Side-chain changes in a minibinder against ribosomal protein L7Ae

Target, ribosomal protein L7Ae from Butyrivibrio: MTKQEQGIYSFLGLCMKAGKVTSGETGTLQNIQSGKAKLVIVSLDASDNTRKEMLNKCKSYNVKVKVFGQKDLLGLSIGKSERSSLAITDQGLAKALIEKLQTIEQNGGETNVKD

Starting binder, 65 residues: SIEELAKRVKQSLTIIITLTKVLFRSLAKGKMTPEDAIEFAEYIKSEAEEFLEAMEELIEEIESQ

Co-folded model of the target and the binder:
Amino acid sequence: MTKQEQGIYSFLGLCMKAGKVTSGETGTLQNIQSGKAKLVIVSLDASDNTRKEMLNKCKSYNVKVKVFGQKDLLGLSIGKSERSSLAITDQGLAKALIEKLQTIEQNGGETNVKD
Amino acid sequence: SIEELAKRVKQSLTIIITLTKVLFRSLAKGKMTPEDAIEFAEYIKSEAEEFLEAMEELIEEIESQ
């Protein structure tokens, strides 16, 4: 696990400690529909049904969605069991997390990273 | 490039500002333990270190022009 990936999981833990995370499929879908979800994270190892449903709902309700991480690590980051999806309910934290995720996406092709 | 380094500087600063605001808001509401406040502060400190590193690289890049 890279330093940048660890930084994402640690950031999620801070979001949870600030009371700005909803986890679990039902709660996440409710917050997507109500507008409370400002960013949804779906794990890479979520089931196809879960991923499709989350992506479709986020698209329908104009909620930003990112695919990141493993469900066991997402759960661990917020002090819970496995979680295939999370919702960030604070706009500022969501924006900051999106920027951190964009940095990882840019560094995913490591041949382009200064070292 | 100067543009890429400037983006790194801006990204680190955004995270520092956002987490600082969240920390103080949570402390004002009495919703944060001392242990959680320390964890926020340590993360902010780590981002400040990245900010300084990116700024040093930016200065070096400007000087090389």

The target site is helical, with a nonpolar patch (Phe11, Leu14, Gly92, Leu93, Ala96) bordered by Lys17, Lys95, Glu99, Lys100 and Thr103. Two binder helices lie against it. All structures and effects here come from computed predictions of the interface, not from measurement. Each variant is made from and compared with the incumbent, the best design so far.

1. Q11Y+S26W alters helix 1, where Gln11 hydrogen-bonds to target Thr103 and Ser26 has no steady partner. Predicted affinity is far lower than the incumbent's. The variant cannot be placed reliably on the target. Either bulky ring may disturb the fit.

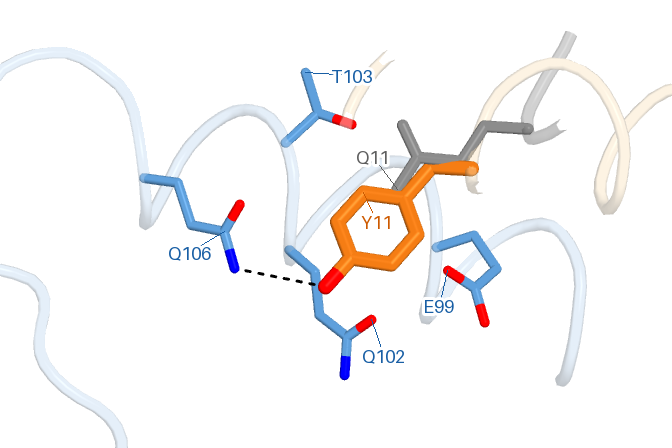
Q11Y, with the old side chain gray, the new one orange, and target Glu99, Gln102, Thr103 and Gln106 blue. Here and below, any dashes link polar atoms that lie close in one sampled model; only those that persist from model to model count as bonds in the text.

2. E39D+E47Y changes two helix 2 acids: Glu39 lies against target Leu14 and forms a salt bridge with Lys17, while Glu47 pairs with target Lys100. Carrying both, the binder is expected to bind far worse. No dependable pose emerges, but tyrosine lacks the charge to pair with Lys100, a plausible cost.

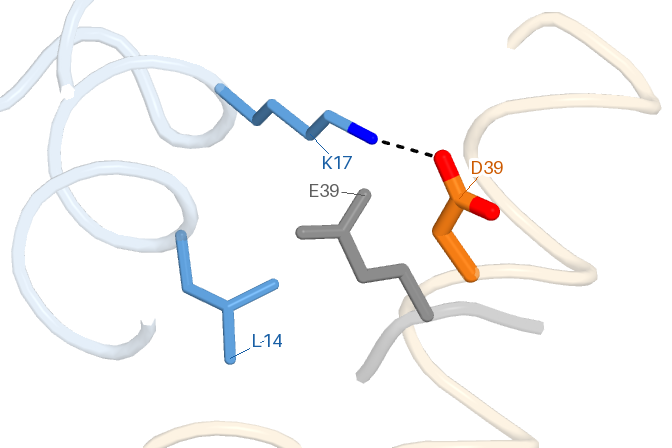
E39D beside target Leu14 and Lys17.

3. Q11S+E39D shortens the side chains that meet target Thr103 and target Leu14 and Lys17, respectively. The prediction is tighter binding, and this variant becomes the incumbent. Ser11 grazes target Glu99, and Asp39 keeps the Lys17 salt bridge without the packing. Neither change can be credited alone, but aspartate's acceptance here points to E47Y as the likelier problem in variant 2.

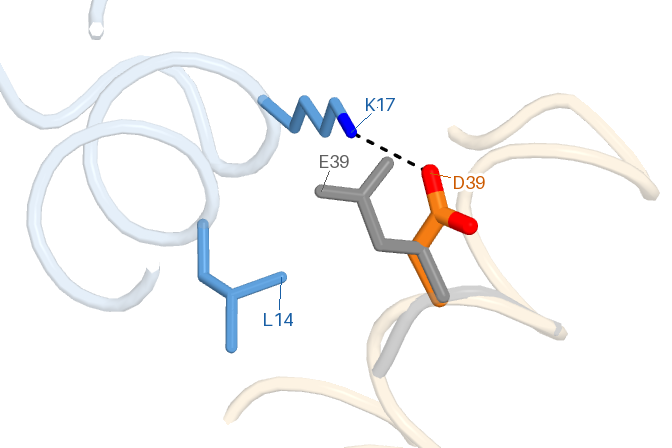
E39D with target Leu14 and Lys17.

4. D36E+F40L alters helix 2, where Asp36 rests against target Lys17 and Phe40 against target Leu14. The pair is predicted to be strongly affinity-reducing, and its placement is uncertain. Leucine may cover Leu14 less well than the ring does, or the longer acid may fit poorly.

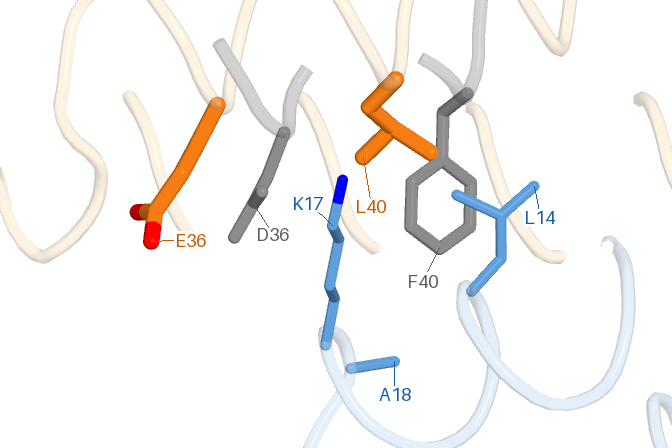
F40L and D36E near target Leu14, Lys17 and Ala18.

5. V22Y+R25I changes helix 1, where the incumbent's Val22 touches target Leu93 and Arg25 forms a salt bridge with target Asp90. Computed affinity is lower. Tyr22 reaches both Asp90 and Leu93, while Ile25 makes no lasting contact. Crowding by the ring or loss of the bridge could be responsible.

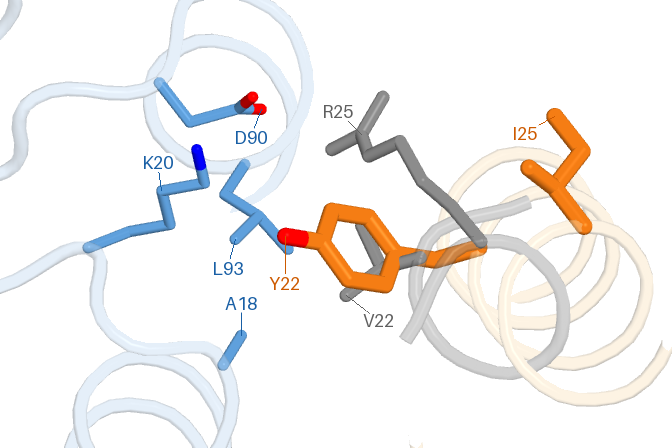
V22Y and R25I near target Ala18, Lys20, Asp90 and Leu93.

6. V22W+D39M replaces the valine on target Leu93 and the aspartate paired with target Lys17. With these changes, the binder is modelled to bind worse. Trp22 touches target Ala18, Gly92 and Leu93 and hydrogen-bonds to Asp90; Met39 lies against target Leu14 and Lys17 without a salt bridge. The binder shifts, gaining some contacts but losing those of Thr18, Leu19 and Arg25 with target Leu93, Leu14 and Asp90, respectively. The large ring may push helix 1 out of a better position.

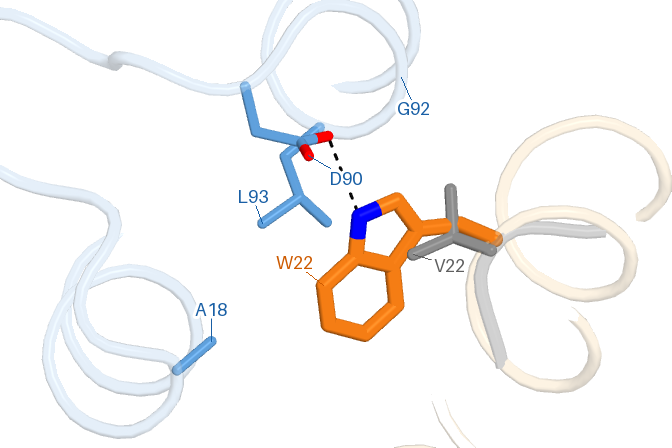
V22W, with the old binder laid onto the new pose, near target Ala18, Asp90, Gly92 and Leu93.

7. D39Y+Y43F changes the partner of target Lys17 along with Tyr43 on helix 2. That tyrosine covers target Ser10, Phe11 and Leu14 and hydrogen-bonds to Lys100 and the Gly7 backbone. Binding is expected to be much less tight, and no reliable pose results. Losing the aspartate's charge, the tyrosine's hydroxyl or both could explain this.

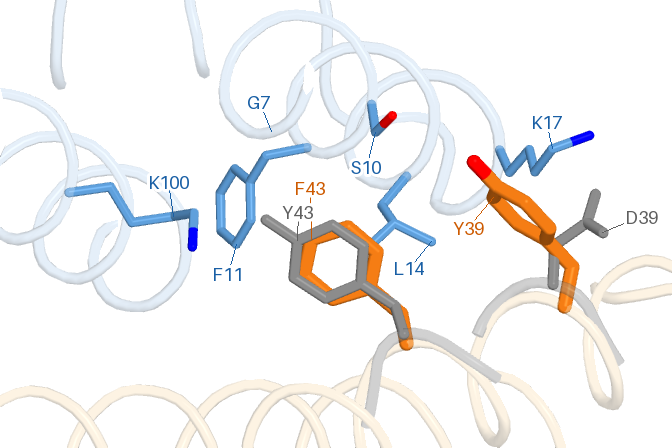
Y43F and D39Y with target Gly7, Ser10, Phe11, Leu14, Lys17 and Lys100.

8. T18I+R25E alters helix 1, where Thr18 sits on target Gly92, Leu93 and Ala96, and Arg25 pairs with target Asp90. The variant is computed to be affinity-enhancing and becomes the incumbent. Ile18 keeps those contacts and adds target Lys95, binder Ile15 and Tyr43 gain packing, and Glu25 has no steady partner. Isoleucine probably suits this nonpolar patch, though its effect is not isolated. The Asp90 bridge appears dispensable.

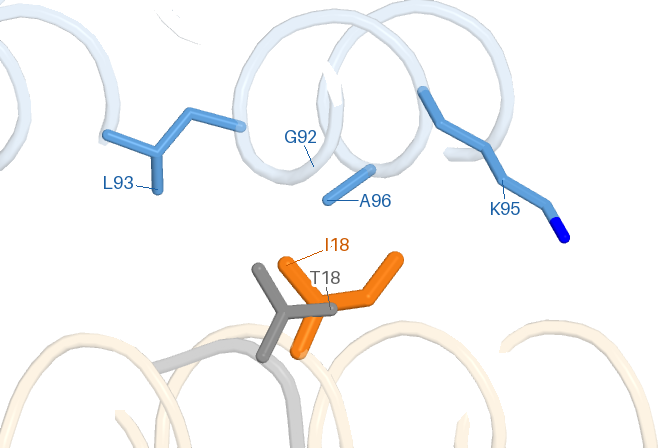
T18I against target Gly92, Leu93, Lys95 and Ala96.

9. E35K+Y43G changes Glu35, which has no stable target contact, and removes the ring spanning target Ser10, Phe11, Leu14 and Lys100. Predicted affinity falls below the incumbent's. Gly43 only brushes Leu14, and Lys35 sits near the like charge of target Lys17. Lost packing and hydrogen bonds, perhaps with repulsion, seem to outweigh new contacts such as binder Met32 on target Ala18.

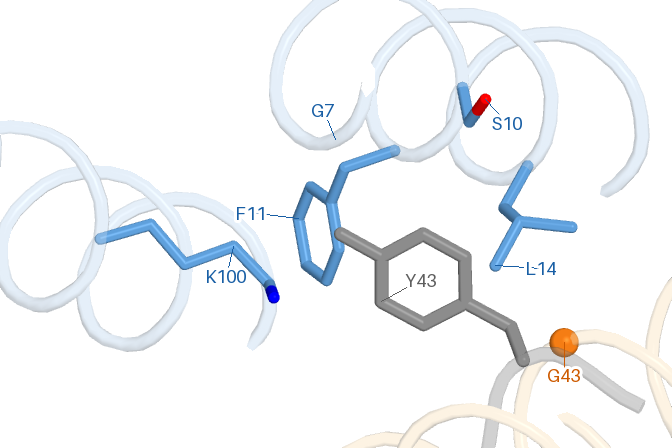
Y43G with target Gly7, Ser10, Phe11, Leu14 and Lys100.

10. E47P replaces the helix 2 acid paired with target Lys100. Carrying it, the binder is predicted to bind far worse, with no trustworthy placement. Proline removes the charge and tends to break helices, so the damage may extend beyond the salt bridge.

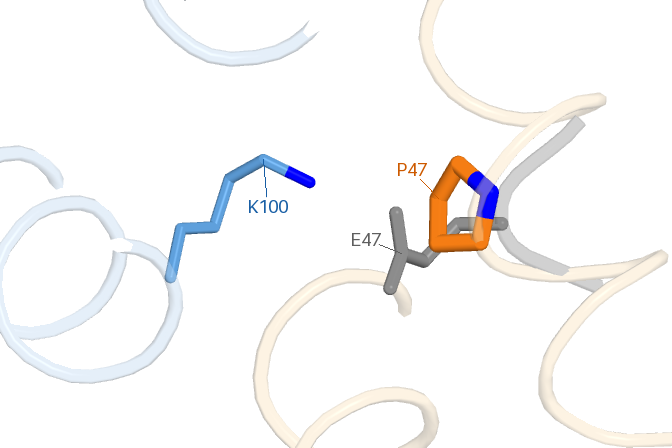
E47P near target Lys100, with the variant laid onto the earlier design's pose.

11. I17T+K45E changes one residue on each helix, neither in steady contact with the target. The pair is expected to tighten binding and is carried forward. Neither new residue engages the target, so the contacts do not explain the gain.

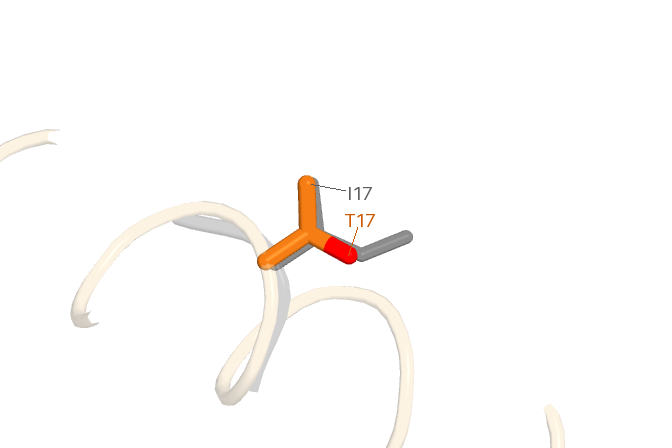
I17T, with no target residue close enough to draw.

12. I15T changes a helix 1 residue lying against target Ala96, Glu99 and Lys100. It is predicted to be affinity-enhancing and joins the incumbent. Thr15 touches target Phe11 and Lys100. Binder Lys10 gains a salt bridge with Glu99, and Thr14 reaches target Lys95 and Ala96, while Ser11 loses a hydrogen bond to Glu99 and Ile18 leaves Lys95. The smaller side chain may let the helix settle more favorably.

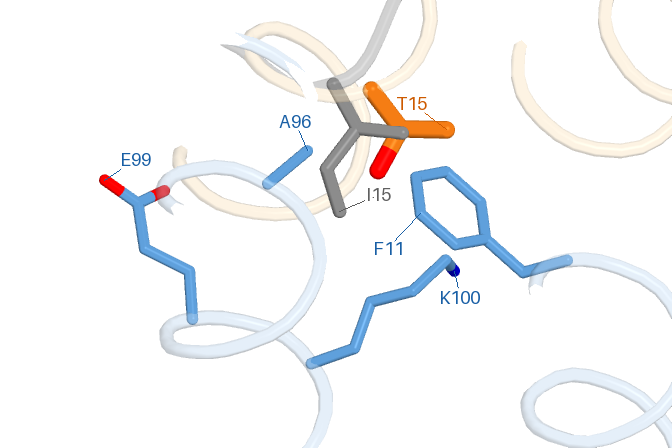
I15T among target Phe11, Ala96, Glu99 and Lys100.

13. K7G removes a helix 1 side chain resting on target Gln106. Computed affinity is similar, and the incumbent stays. Gly7 makes only glancing contact with target Thr103, suggesting that the Gln106 contact contributes little.

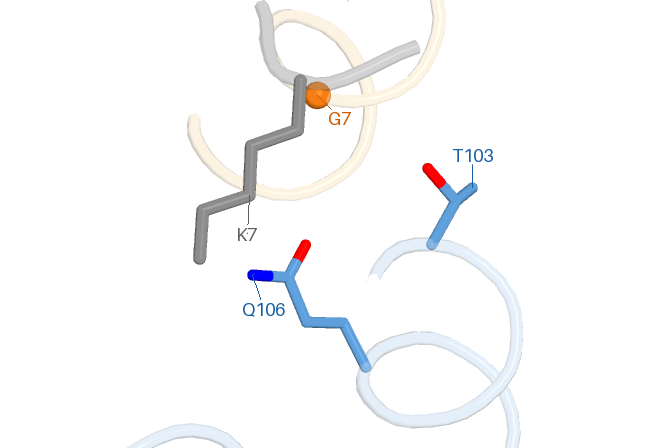
K7G near target Thr103 and Gln106.

14. D39E+Y43G lengthens the acid paired with target Lys17 and removes the tyrosine over target Phe11 and its neighbors. The resulting binder is modelled to bind far worse. Glu39 retains the salt bridge, but Gly43 scarcely reaches target Leu14. The missing tyrosine is the likelier cause, and new contacts from binder Phe40 and Glu53 to target Ala18 and Lys3 do not compensate.

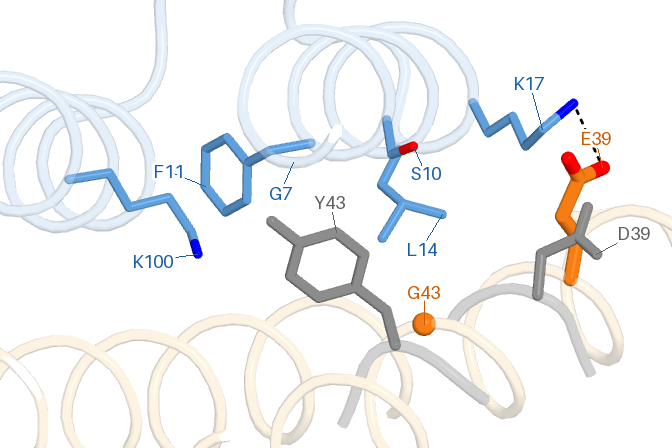
Y43G and D39E with target Gly7, Ser10, Phe11, Leu14, Lys17 and Lys100.

15. D36W+Y43M replaces the aspartate against target Lys17 and the tyrosine hydrogen-bonded to target Gly7 and Lys100. Much weaker binding is predicted. Trp36 still touches Lys17, and Met43 covers target Ser10, Phe11 and Leu14 without the hydrogen bonds. Nonpolar packing alone may be insufficient at position 43, though the tryptophan could also cost something.

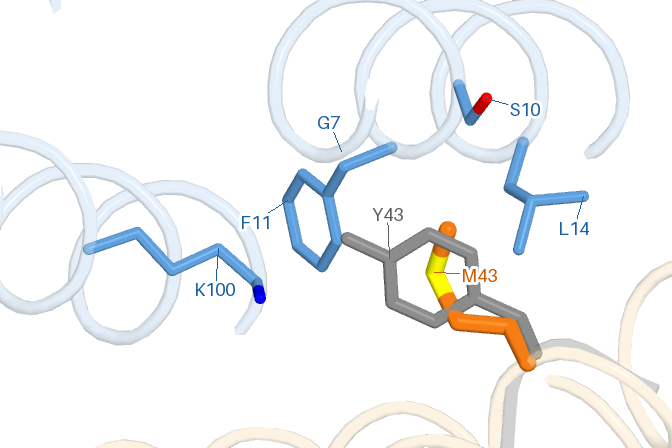
Y43M with target Gly7, Ser10, Phe11, Leu14 and Lys100.

16. S11I+Y43L changes the serine against target Glu99 and, again, the tyrosine linking target Gly7 and Lys100. The pair is computed to be strongly affinity-reducing. Ile11 stays on Glu99, Leu43 keeps only target Phe11 and Leu14, and binder Thr14 loses its Glu99 hydrogen bond and its contacts with target Lys95 and Ala96. Both helices may therefore share in the loss.

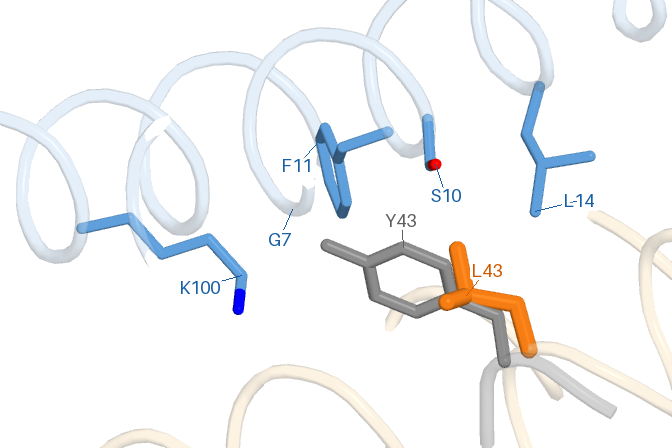
Y43L with target Gly7, Ser10, Phe11, Leu14 and Lys100.

17. R8K changes a helix 1 residue that just grazes target Thr103. Predicted affinity is about the same, and the incumbent stays. Lys8 keeps the charge and the faint contact, which probably explains the similarity. A new salt bridge from binder Glu50 to target Lys3 brings no evident benefit.

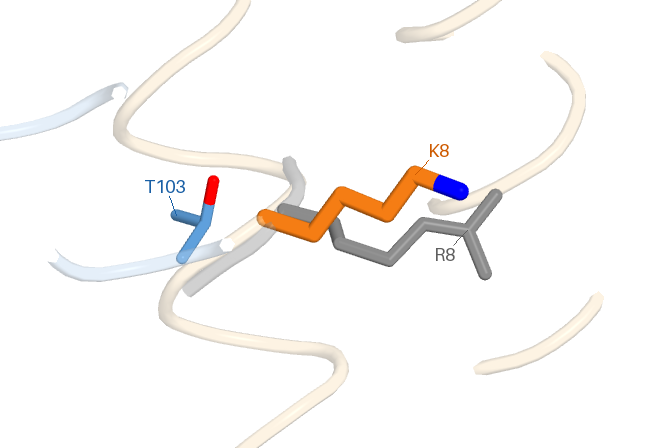
R8K near target Thr103.

The best design overall is variant 12, which carries Q11S+I15T+I17T+T18I+R25E+E39D+K45E. Its interface is modelled with confidence, and it is predicted to bind far better than the start.

Final binder: SIEELAKRVKSSLTTITILTKVLFESLAKGKMTPEDAIDFAEYIESEAEEFLEAMEELIEEIESQ

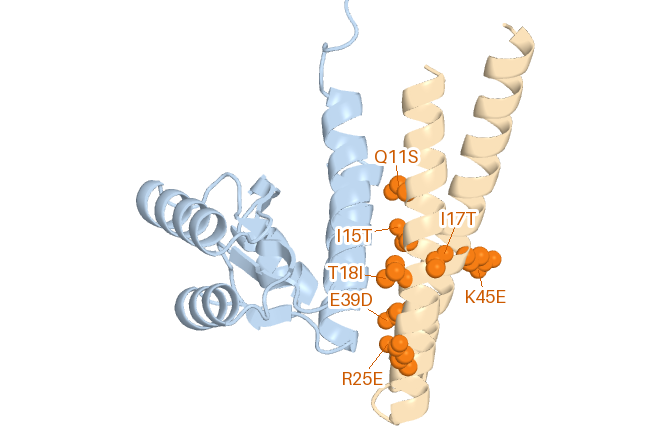
The final complex, with the target pale blue, the binder pale orange and side chains that differ from the start as orange spheres.

On binder helix 2, the predictions favor Tyr43, whose ring covers target Phe11 and Leu14 while its hydroxyl reaches Gly7 and Lys100. Every variant replacing it fares worse, although each carries a second change. They also favor acids at positions 39 and 47, facing target Lys17 and Lys100, with binder Asp36 and Phe40 retained.

On helix 1, the favored design places medium nonpolar side chains (Ile18, Leu19, Val22) over the target's nonpolar patch. Small polar residues (Ser11, Thr14, Thr15) sit near target Glu99 and Lys100, and binder Lys10 pairs with Glu99. Only Thr15 is shown to help on its own.

The predictions argue against large rings at position 22, bulky residues at 11, uncharged replacements at 39 and 47, and proline within helix 2, with the caution that most of this evidence comes from paired changes.